Q: The target is a transglutaminase-like domain-containing protein from Candidatus Dojkabacteria, possibly just one domain of it: MLITGPKEQEINKYLNSGPQTHITEGIQKIVSGIEGTNLEKTKKILDLGSSLVERKGFDREVFRKRTASEILKDGFITGCTDAALLFVALARATNIPAKYVETIDEQWLKEGGDLIRGHVYSQIFDDITNKWIWVDPLNCQFDAPPIGRIIYKEGLDSWDIGIRDFDSLKKAFKEFRKQIELNNSR

The starting nanobody, numbered sequentially along its chain, is: QVQLVETGGGLVQAGGSLRLSCAASGNISSLRVMGWFRQAPGKQRELVAAITKKGYPFYADSVKGRFTISRDNTKGSVYLQMNSLKPEDTAVYYCAADTDVALFYRMEYWGRGTQVTVSS

Predicted starting complex, target first:
Amino acid sequence: MLITGPKEQEINKYLNSGPQTHITEGIQKIVSGIEGTNLEKTKKILDLGSSLVERKGFDREVFRKRTASEILKDGFITGCTDAALLFVALARATNIPAKYVETIDEQWLKEGGDLIRGHVYSQIFDDITNKWIWVDPLNCQFDAPPIGRIIYKEGLDSWDIGIRDFDSLKKAFKEFRKQIELNNSR
Amino acid sequence: QVQLVETGGGLVQAGGSLRLSCAASGNISSLRVMGWFRQAPGKQRELVAAITKKGYPFYADSVKGRFTISRDNTKGSVYLQMNSLKPEDTAVYYCAADTDVALFYRMEYWGRGTQVTVSS
């Protein structure tokens, strides 16, 4: 069957490389032995991804600035963004449509403040049920919907949604909060 | 500066087993992938198996289910348990390592090799 509908074209968009999530030869080789349904492959990719890197704490110098292949070369993640970037690149390399999903803590939207609070998830497309399934790459959790958080934006990666460093994250989240306040005062 | 030294090769009858060992020395804390390649006479060197620092293995299709790779990060060692050996497994086996897991199929550091001969 040829894929011609807008819904299928939108799903297939998430097979593509993003500006931070190029599918390199190394990434293809790493996942070349992963087979199964999209759900089965996702669980294997979560296990694989955790084996490829060490966890380190927040680092402003690398925050949102590395590609998936640079994260692999460096051998460490600094948080949920890095884990999600690696995960979506690996997933797409196995032909799983995978979204990078930036979310914001509902508590921070209510309270505000200089300490930005959110979390980055992925969604993978289950082609058997025709549903998007939430995944938390940092915590290696399958079917993990974002409790207490709302979606800010979804896309191919952080650079695709316009966030390139800590300062651009703060600006984006503060503007989003202002727009919610304006909408609520209507 | 990494040096890799293989041991455990030898002559074995088809159906038998061998265990290869590789000891790394030098700047070993940076090695994020280690593995084994082999080269039979007149053939190109090929990946046999590789393993990440956290223990995730990669295997060539020709050895899946017969060979098991393992790693001891404390000793800086990698091992290849070879079971159900066949004459076509006859080759020089090389230990290899890299700092970049994405390069596991061509790695930077190499040992001198150890001969494995499987008689029919």

A: All structures and binding outcomes here are computed, and none is backed by experiment.

Q: What does p.Lys54Tyr/p.Thr99Asp, in the binder's CDR2 and CDR3, do?

A: Predicted binding is reduced. Binder Lys54 forms a salt bridge with target Glu54 and hydrogen bonds to the backbone of target Ser50 and Val53. Tyrosine gives these up, though it hydrogen-bonds to Glu54 and still touches target Ser51. Asp99 gains a salt bridge to target Lys73, which threonine only grazes, and binder Thr52 gains a hydrogen bond to Ser51's backbone. The lysine's lost bonds may outweigh these gains.

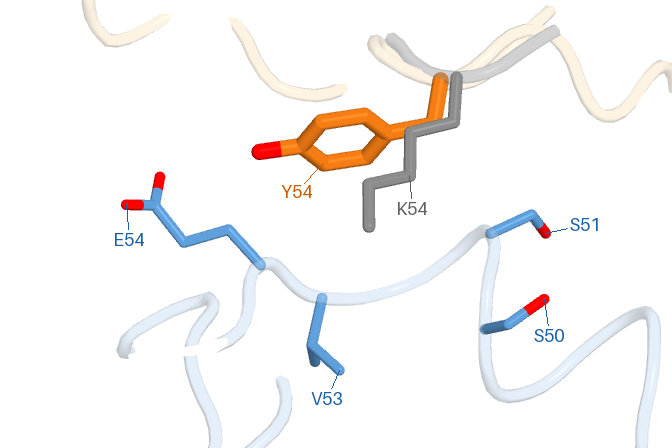
Close-up of p.Lys54Tyr near target Ser50, Ser51, Val53 and Glu54, with the old side chain gray, the new one orange and target residues blue. These views use one predicted model apiece and draw its polar contacts as dashes; the text goes by what most predictions agree on, which may be fewer bonds.

Q: And p.Arg32His/p.Asp100Asn, in CDR1 and CDR3?

A: The modelled interface improves, and this becomes the working design. His32 still touches target Gly75 but lacks arginine's hydrogen bond to the backbone of target Leu72. Asn100 rests against target Lys73 as aspartate does, and binder Thr52 gains a hydrogen bond to target Ser51's backbone. These contacts do not clearly explain the improvement.

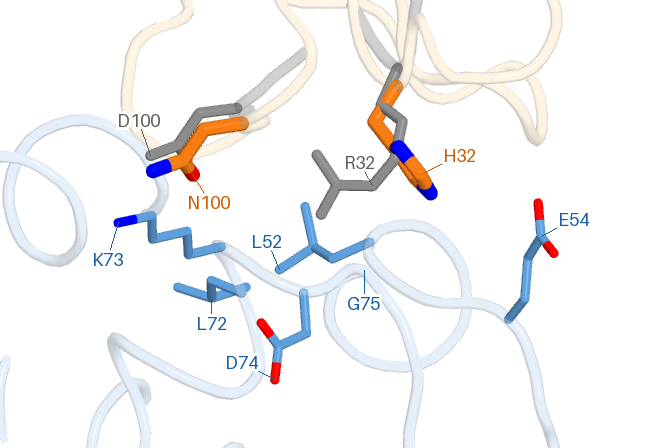
Close-up of p.Arg32His/p.Asp100Asn with target Leu72, Lys73, Asp74 and Gly75.

Q: How does p.Thr99Glu/p.Phe104Val, both in CDR3, fare?

A: Predicted binding is much weaker, and no reliable complex emerges. In the working design, Thr99 only brushes target Lys73, while Phe104 lies against Lys29 and Ile30 of a target helix. Valine may be too small to replace that ring, though the glutamate could also contribute.

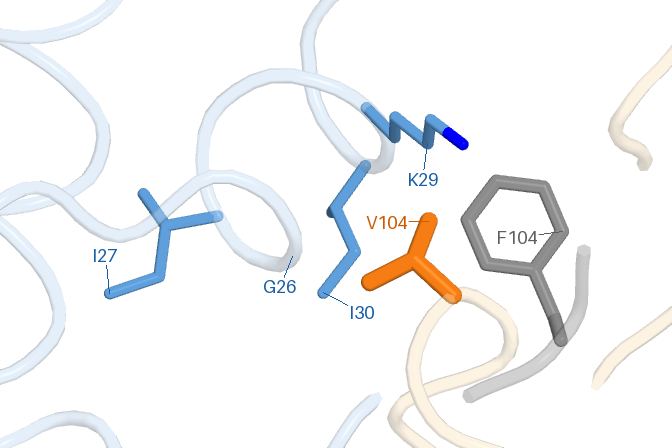
Close-up of p.Phe104Val with target Gly26, Lys29 and Ile30.

Q: What about p.Asn100Tyr/p.Glu108Arg, also in CDR3?

A: It is strongly disfavored by the calculation, which cannot place the binder with confidence. Tyrosine adds bulk where Asn100 meets target Lys73. Binder Glu108 has no lasting target contact, so reversing its charge would probably act indirectly, if at all.

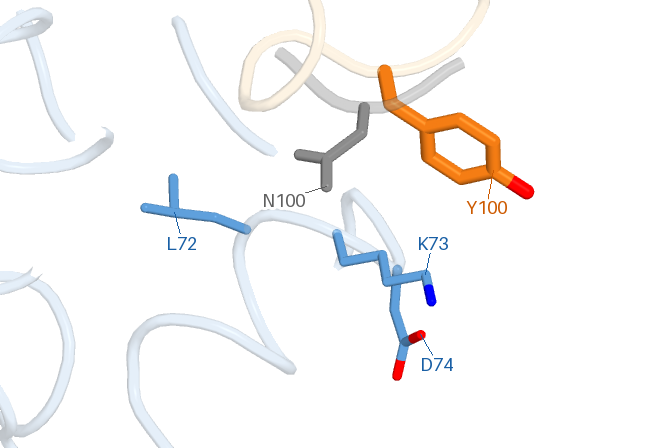
Close-up of p.Asn100Tyr with target Leu72, Lys73 and Asp74.

Q: What follows from p.His32Lys/p.Ala102Trp?

A: The modelled interface deteriorates sharply, leaving no trustworthy arrangement. His32 touches target Gly75, and Ala102, in CDR3, sits between target Gly26 and Leu72. Tryptophan may not fit there, but its effect cannot be separated from the lysine's.

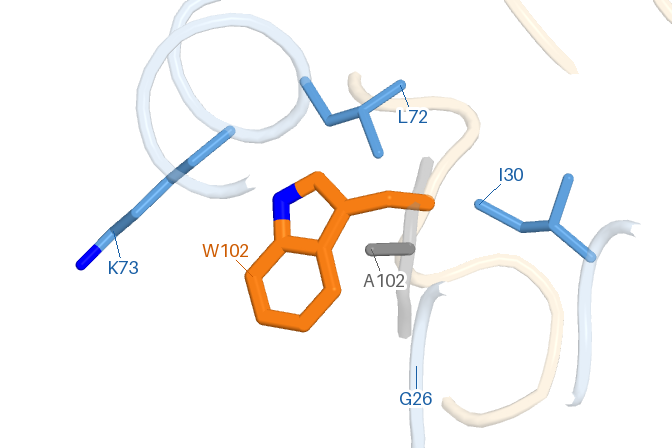
Close-up of p.Ala102Trp with target Gly26, Ile30, Leu72 and Lys73.

Q: And p.Ala102Ile/p.Phe104Asn?

A: Predicted binding is greatly reduced, again without a dependable model. Isoleucine brings a branched side chain to target Gly26 and Leu72, while asparagine replaces the ring covering target Lys29 and Ile30. A small polar group seems a poor partner for that isoleucine's hydrocarbon surface.

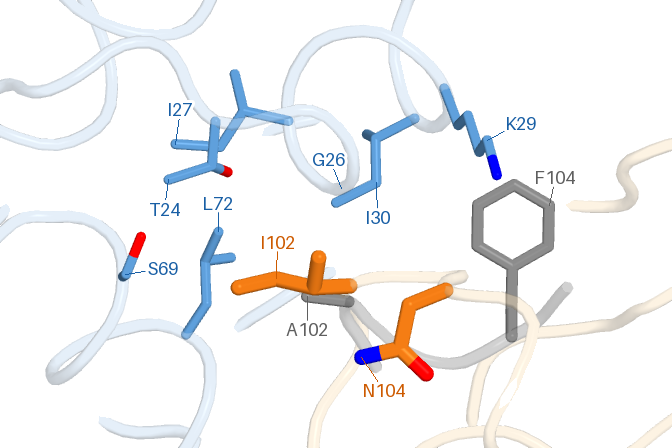
Close-up of p.Ala102Ile/p.Phe104Asn with target Gly26, Lys29, Ile30 and Leu72.

Q: What happens with p.Tyr56Arg/p.Asn100Leu?

A: The calculation strongly disfavors it and settles on no convincing placement. Tyr56, in CDR2, lies against Leu48 and Ser51 of a target helix, where a charged arginine may be a poor substitute. Leucine also removes the polar amide beside target Lys73.

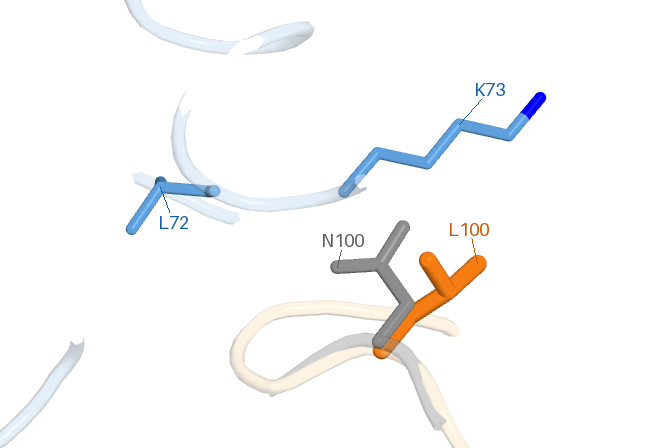
Close-up of p.Asn100Leu, laid onto the earlier design's pose, with target Leu72 and Lys73.

Q: How about p.Phe104Tyr/p.Tyr105Gln, neighbors in CDR3?

A: Predicted binding is far weaker, and the binder's position becomes uncertain. Tyr105 hydrogen-bonds to target Glu25 and leans on both it and Lys29. Glutamine can hydrogen-bond but offers no flat ring. Tyr104 meanwhile adds a hydroxyl near target Lys29 and Ile30, and either change could matter.

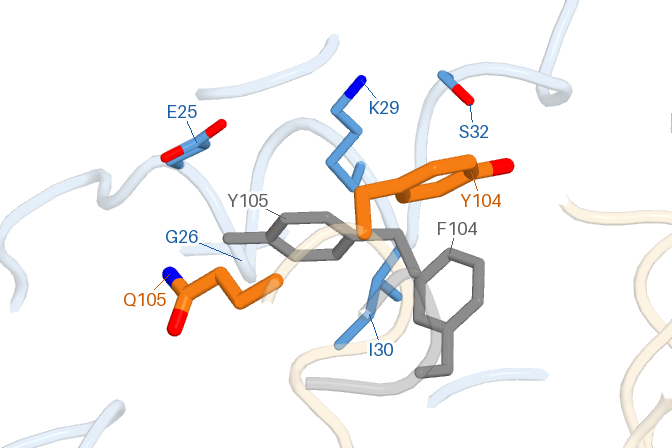
Close-up of p.Phe104Tyr/p.Tyr105Gln, laid onto the earlier design's pose, with target Glu25, Lys29 and Ile30.

Q: What does p.Asn100Trp/p.Tyr105His give?

A: The modelled interface deteriorates badly, with no credible complex. Tryptophan is much larger than the asparagine beside target Lys73, and histidine may be too short to reproduce tyrosine's contacts with target Glu25 and Lys29.

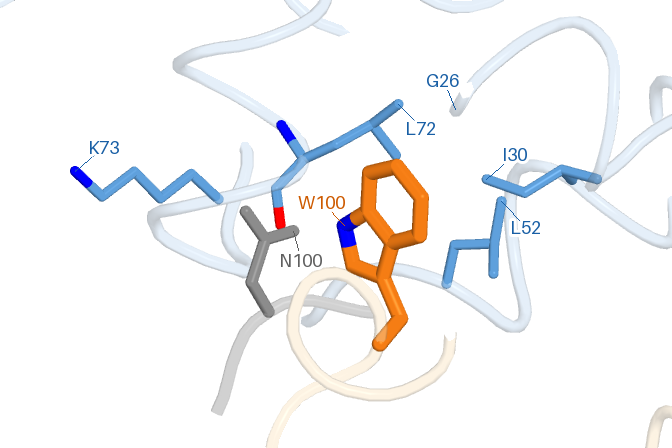
Close-up of p.Asn100Trp with target Leu52, Leu72 and Lys73.

Q: And p.Tyr105Phe/p.Arg106Glu?

A: This variant is heavily disfavored by the calculation and cannot be reliably positioned. Phenylalanine lacks the hydroxyl for bonding to target Glu25. Binder Arg106 makes no persistent target contact, but reversing its charge might disturb CDR3.

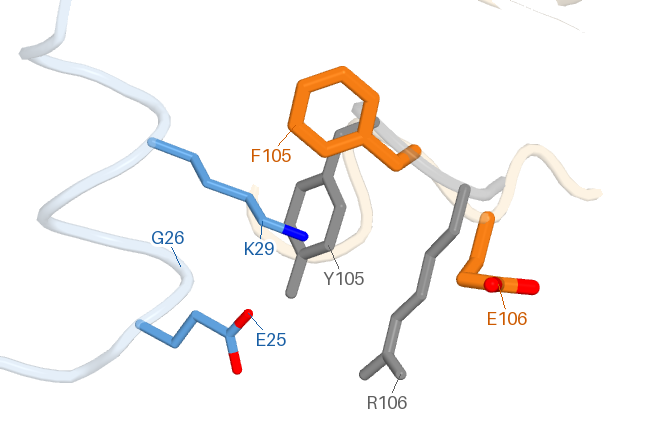
Close-up of p.Tyr105Phe/p.Arg106Glu with target Glu25, Gly26 and Lys29.

Q: What about p.Phe58Gly/p.Ala102Gln?

A: Predicted binding is sharply reduced, and the model gives no firm placement. Phe58, in CDR2, meets target Ile30 and Leu48. Glycine removes that hydrophobic side chain and may loosen the backbone. The effect of glutamine near target Gly26 and Leu72 stays unresolved.

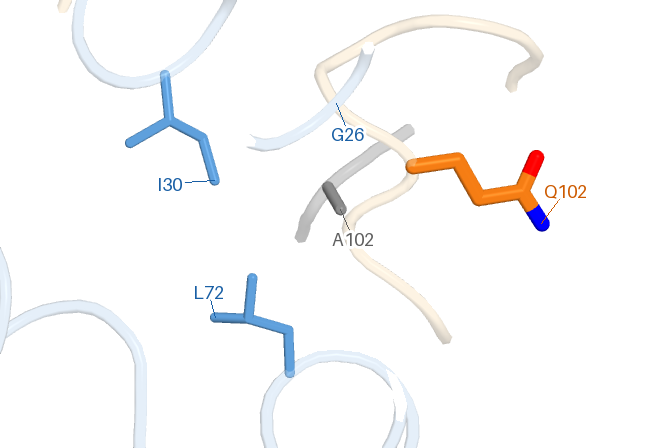
Close-up of p.Ala102Gln, laid onto the earlier design's pose, with target Gly26, Ile30 and Leu72.

Q: How does p.Ala102Leu/p.Phe104Tyr turn out?

A: Predicted binding is much weaker. Leu102 keeps alanine's contacts and also reaches target Ile27, Ile30 and Ser69. Tyr104 keeps phenylalanine's and adds a hydrogen bond to target Lys29's backbone. However, binder Tyr105 loses its hydrogen bond and packing with target Glu25, suggesting that the local gains come with a shift in the loop.

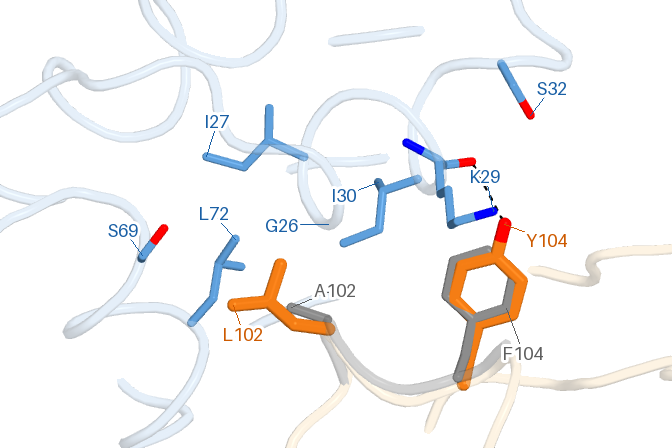
Close-up of p.Ala102Leu/p.Phe104Tyr with target Gly26, Ile27, Lys29, Ile30, Ser69 and Leu72.

Q: And p.His32Lys/p.Asn100Asp?

A: The modelled interface deteriorates severely, and no dependable structure results. Lysine replaces the ring touching target Gly75, and aspartate returns beside target Lys73. Opposite charges might be expected to help there, so the earlier contacts offer little explanation.

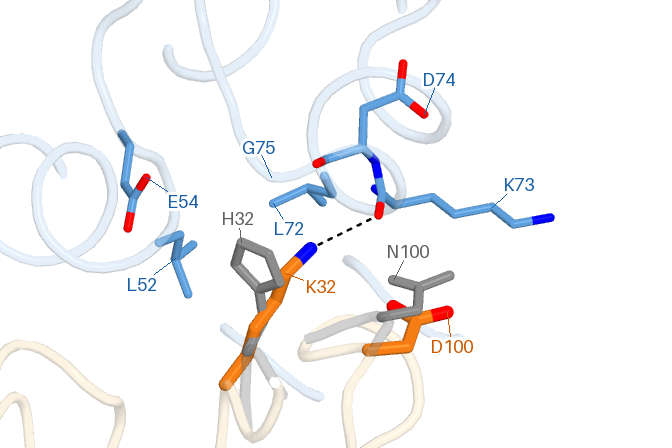
Close-up of p.His32Lys/p.Asn100Asp with target Leu72, Lys73, Asp74 and Gly75.

Q: What does p.His32Arg/p.Ala102Glu do?

A: Predicted binding is improved, and both substitutions enter the working design. Glu102 retains alanine's contacts with target Gly26 and Leu72 and adds hydrogen bonds to target Thr24 and Ser69, whose hydroxyls suit a carboxylate. Arg32 still touches target Gly75 and bonds to the backbone of target Asp74.

Binder Lys54 regains its salt bridge with target Glu54, while binder Tyr105 gains contact with Gly26 but loses its hydrogen bond to target Glu25. The new polar contacts plausibly help, though neither substitution can be credited alone.

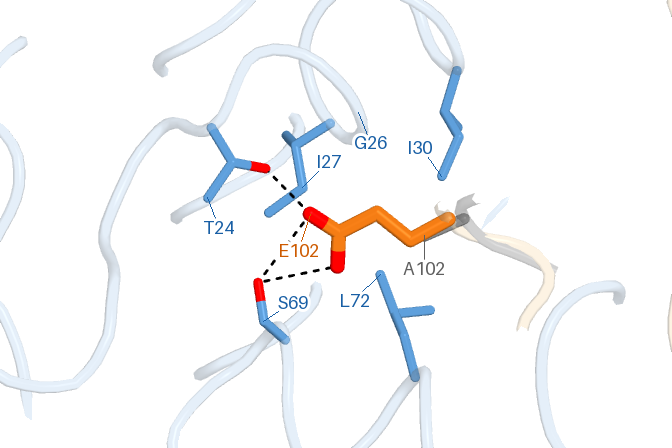
Close-up of p.Ala102Glu with target Thr24, Gly26, Ser69 and Leu72.

Q: What comes of p.Tyr56Phe/p.Tyr105Asp?

A: It is strongly disfavored by the calculation. Phe56 keeps target Leu48, now also touched by binder Phe58, but trades target Ser51 for Asp47. Asp105 forms a salt bridge with target Lys29 in place of tyrosine's packing across Glu25, Gly26 and Lys29.

Binder Glu102 loses its bonds to target Thr24 and Ser69, and binder Arg32 switches from the backbone of target Asp74 to that of Leu52 and Leu72. The new salt bridge apparently cannot offset this rearrangement.

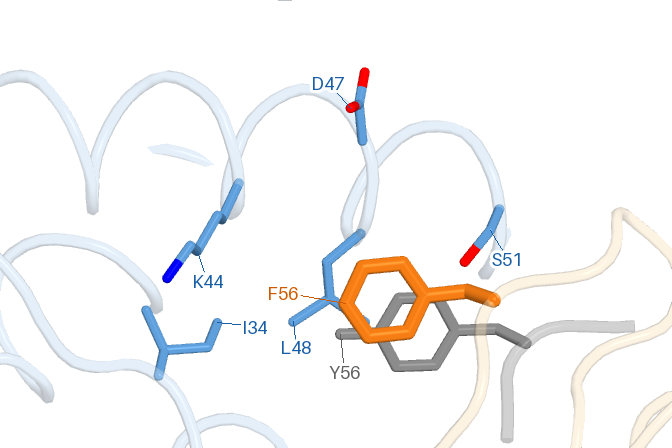
Close-up of p.Tyr56Phe with target Asp47, Leu48 and Ser51.

Q: And p.Asn100Asp/p.Tyr105Phe?

A: Predicted binding is greatly reduced. Asp100 only skims target Lys73, and Phe105 keeps target Lys29 but loses Glu25 and Gly26. Binder Arg32 leaves target Asp74 and Gly75 for the backbone of Leu52 and Leu72, while binder Tyr56 picks up target Asp47. These small chemical changes seem enough to reseat the binder.

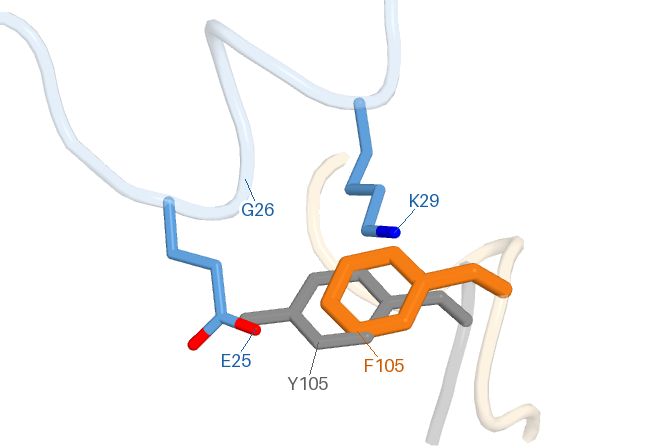
Close-up of p.Tyr105Phe with target Glu25, Gly26 and Lys29.

Q: How does p.Lys54His/p.Tyr56Ile fare?

A: The modelled interface deteriorates markedly. His54 touches target Ser51 and bonds to its backbone, but lacks lysine's salt bridge to target Glu54 and its bonds to the Ser50 and Val53 backbone. Ile56 still meets target Leu48 and Ser51. As with tyrosine at binder position 54, losing the long, positively charged side chain is a plausible cause.

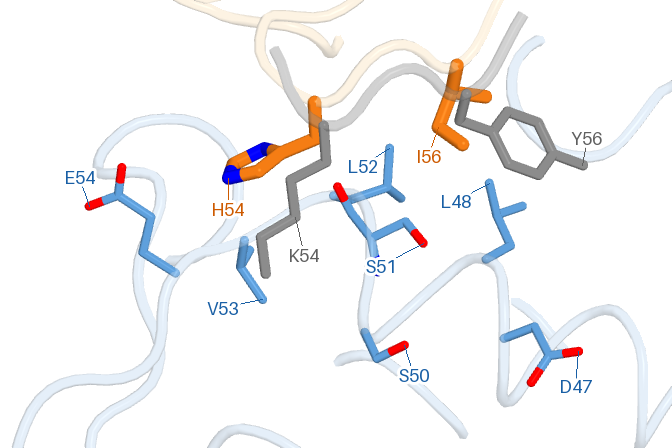
Close-up of p.Lys54His/p.Tyr56Ile with target Leu48, Ser50, Ser51, Val53 and Glu54.

Q: What about p.Phe58Trp/p.Phe104Trp?

A: Predicted binding is far weaker. Trp58 keeps target Ile30 and adds a hydrogen bond to its backbone, Trp104 keeps target Lys29 and Ile30, and binder Tyr105 loses target Gly26. Larger rings may crowd the helix, but the contacts hardly explain so large a drop.

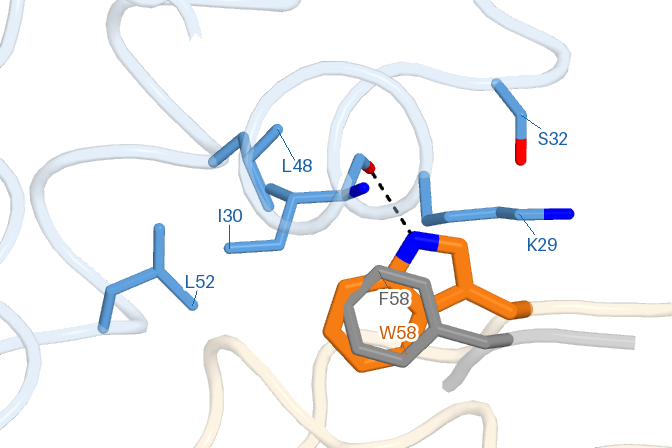
Close-up of p.Phe58Trp/p.Phe104Trp with target Lys29, Ile30 and Leu48.

Q: Which design comes out best overall?

A: The working design carrying p.Asp100Asn/p.Ala102Glu relative to the start, with Arg32 restored. Its predicted binding is stronger than the starting nanobody's, and its modelled interface is moderately confident.

Its sequence is: QVQLVETGGGLVQAGGSLRLSCAASGNISSLRVMGWFRQAPGKQRELVAAITKKGYPFYADSVKGRFTISRDNTKGSVYLQMNSLKPEDTAVYYCAADTNVELFYRMEYWGRGTQVTVSS

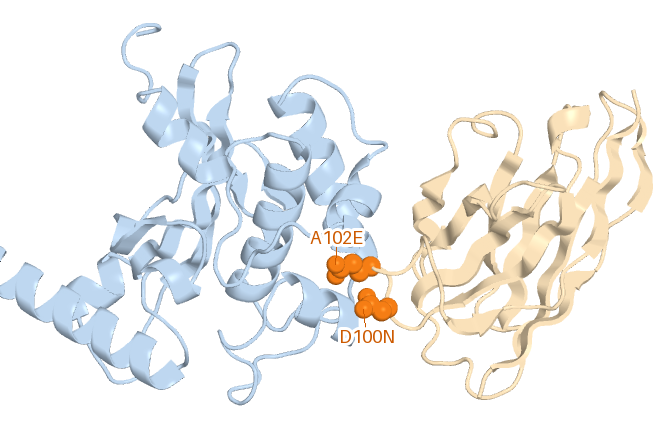
The whole final complex, with the target pale blue, the binder pale orange and side chains that differ from the start as orange spheres.

Q: What does this target want from a binder?

A: The predictions favor a hydrophobic center with polar anchors around it. Binder Phe58 and Phe104 cover target Ile30, Val101 meets target Leu52 and Leu72, and Tyr56 lies against target Leu48 and Ser51. Binder Tyr105 spans target Glu25, Gly26 and Lys29, and every variant replacing it is disfavored.

Among the anchors, the predictions favor lysine at binder position 54, for target Glu54 and the nearby backbone, and glutamate at 102, for target Thr24 and Ser69. They also favor a compact, neutral asparagine at 100 beside target Lys73, and arginine at 32 by target Asp74 and Gly75, where histidine is tolerated too.

They argue against shrinking or enlarging the aromatic side chains, placing bulky hydrophobic residues at 100 or 102, and gaining a salt bridge at the expense of existing contacts. Because every variant pairs two substitutions, these preferences remain inferences about the individual positions.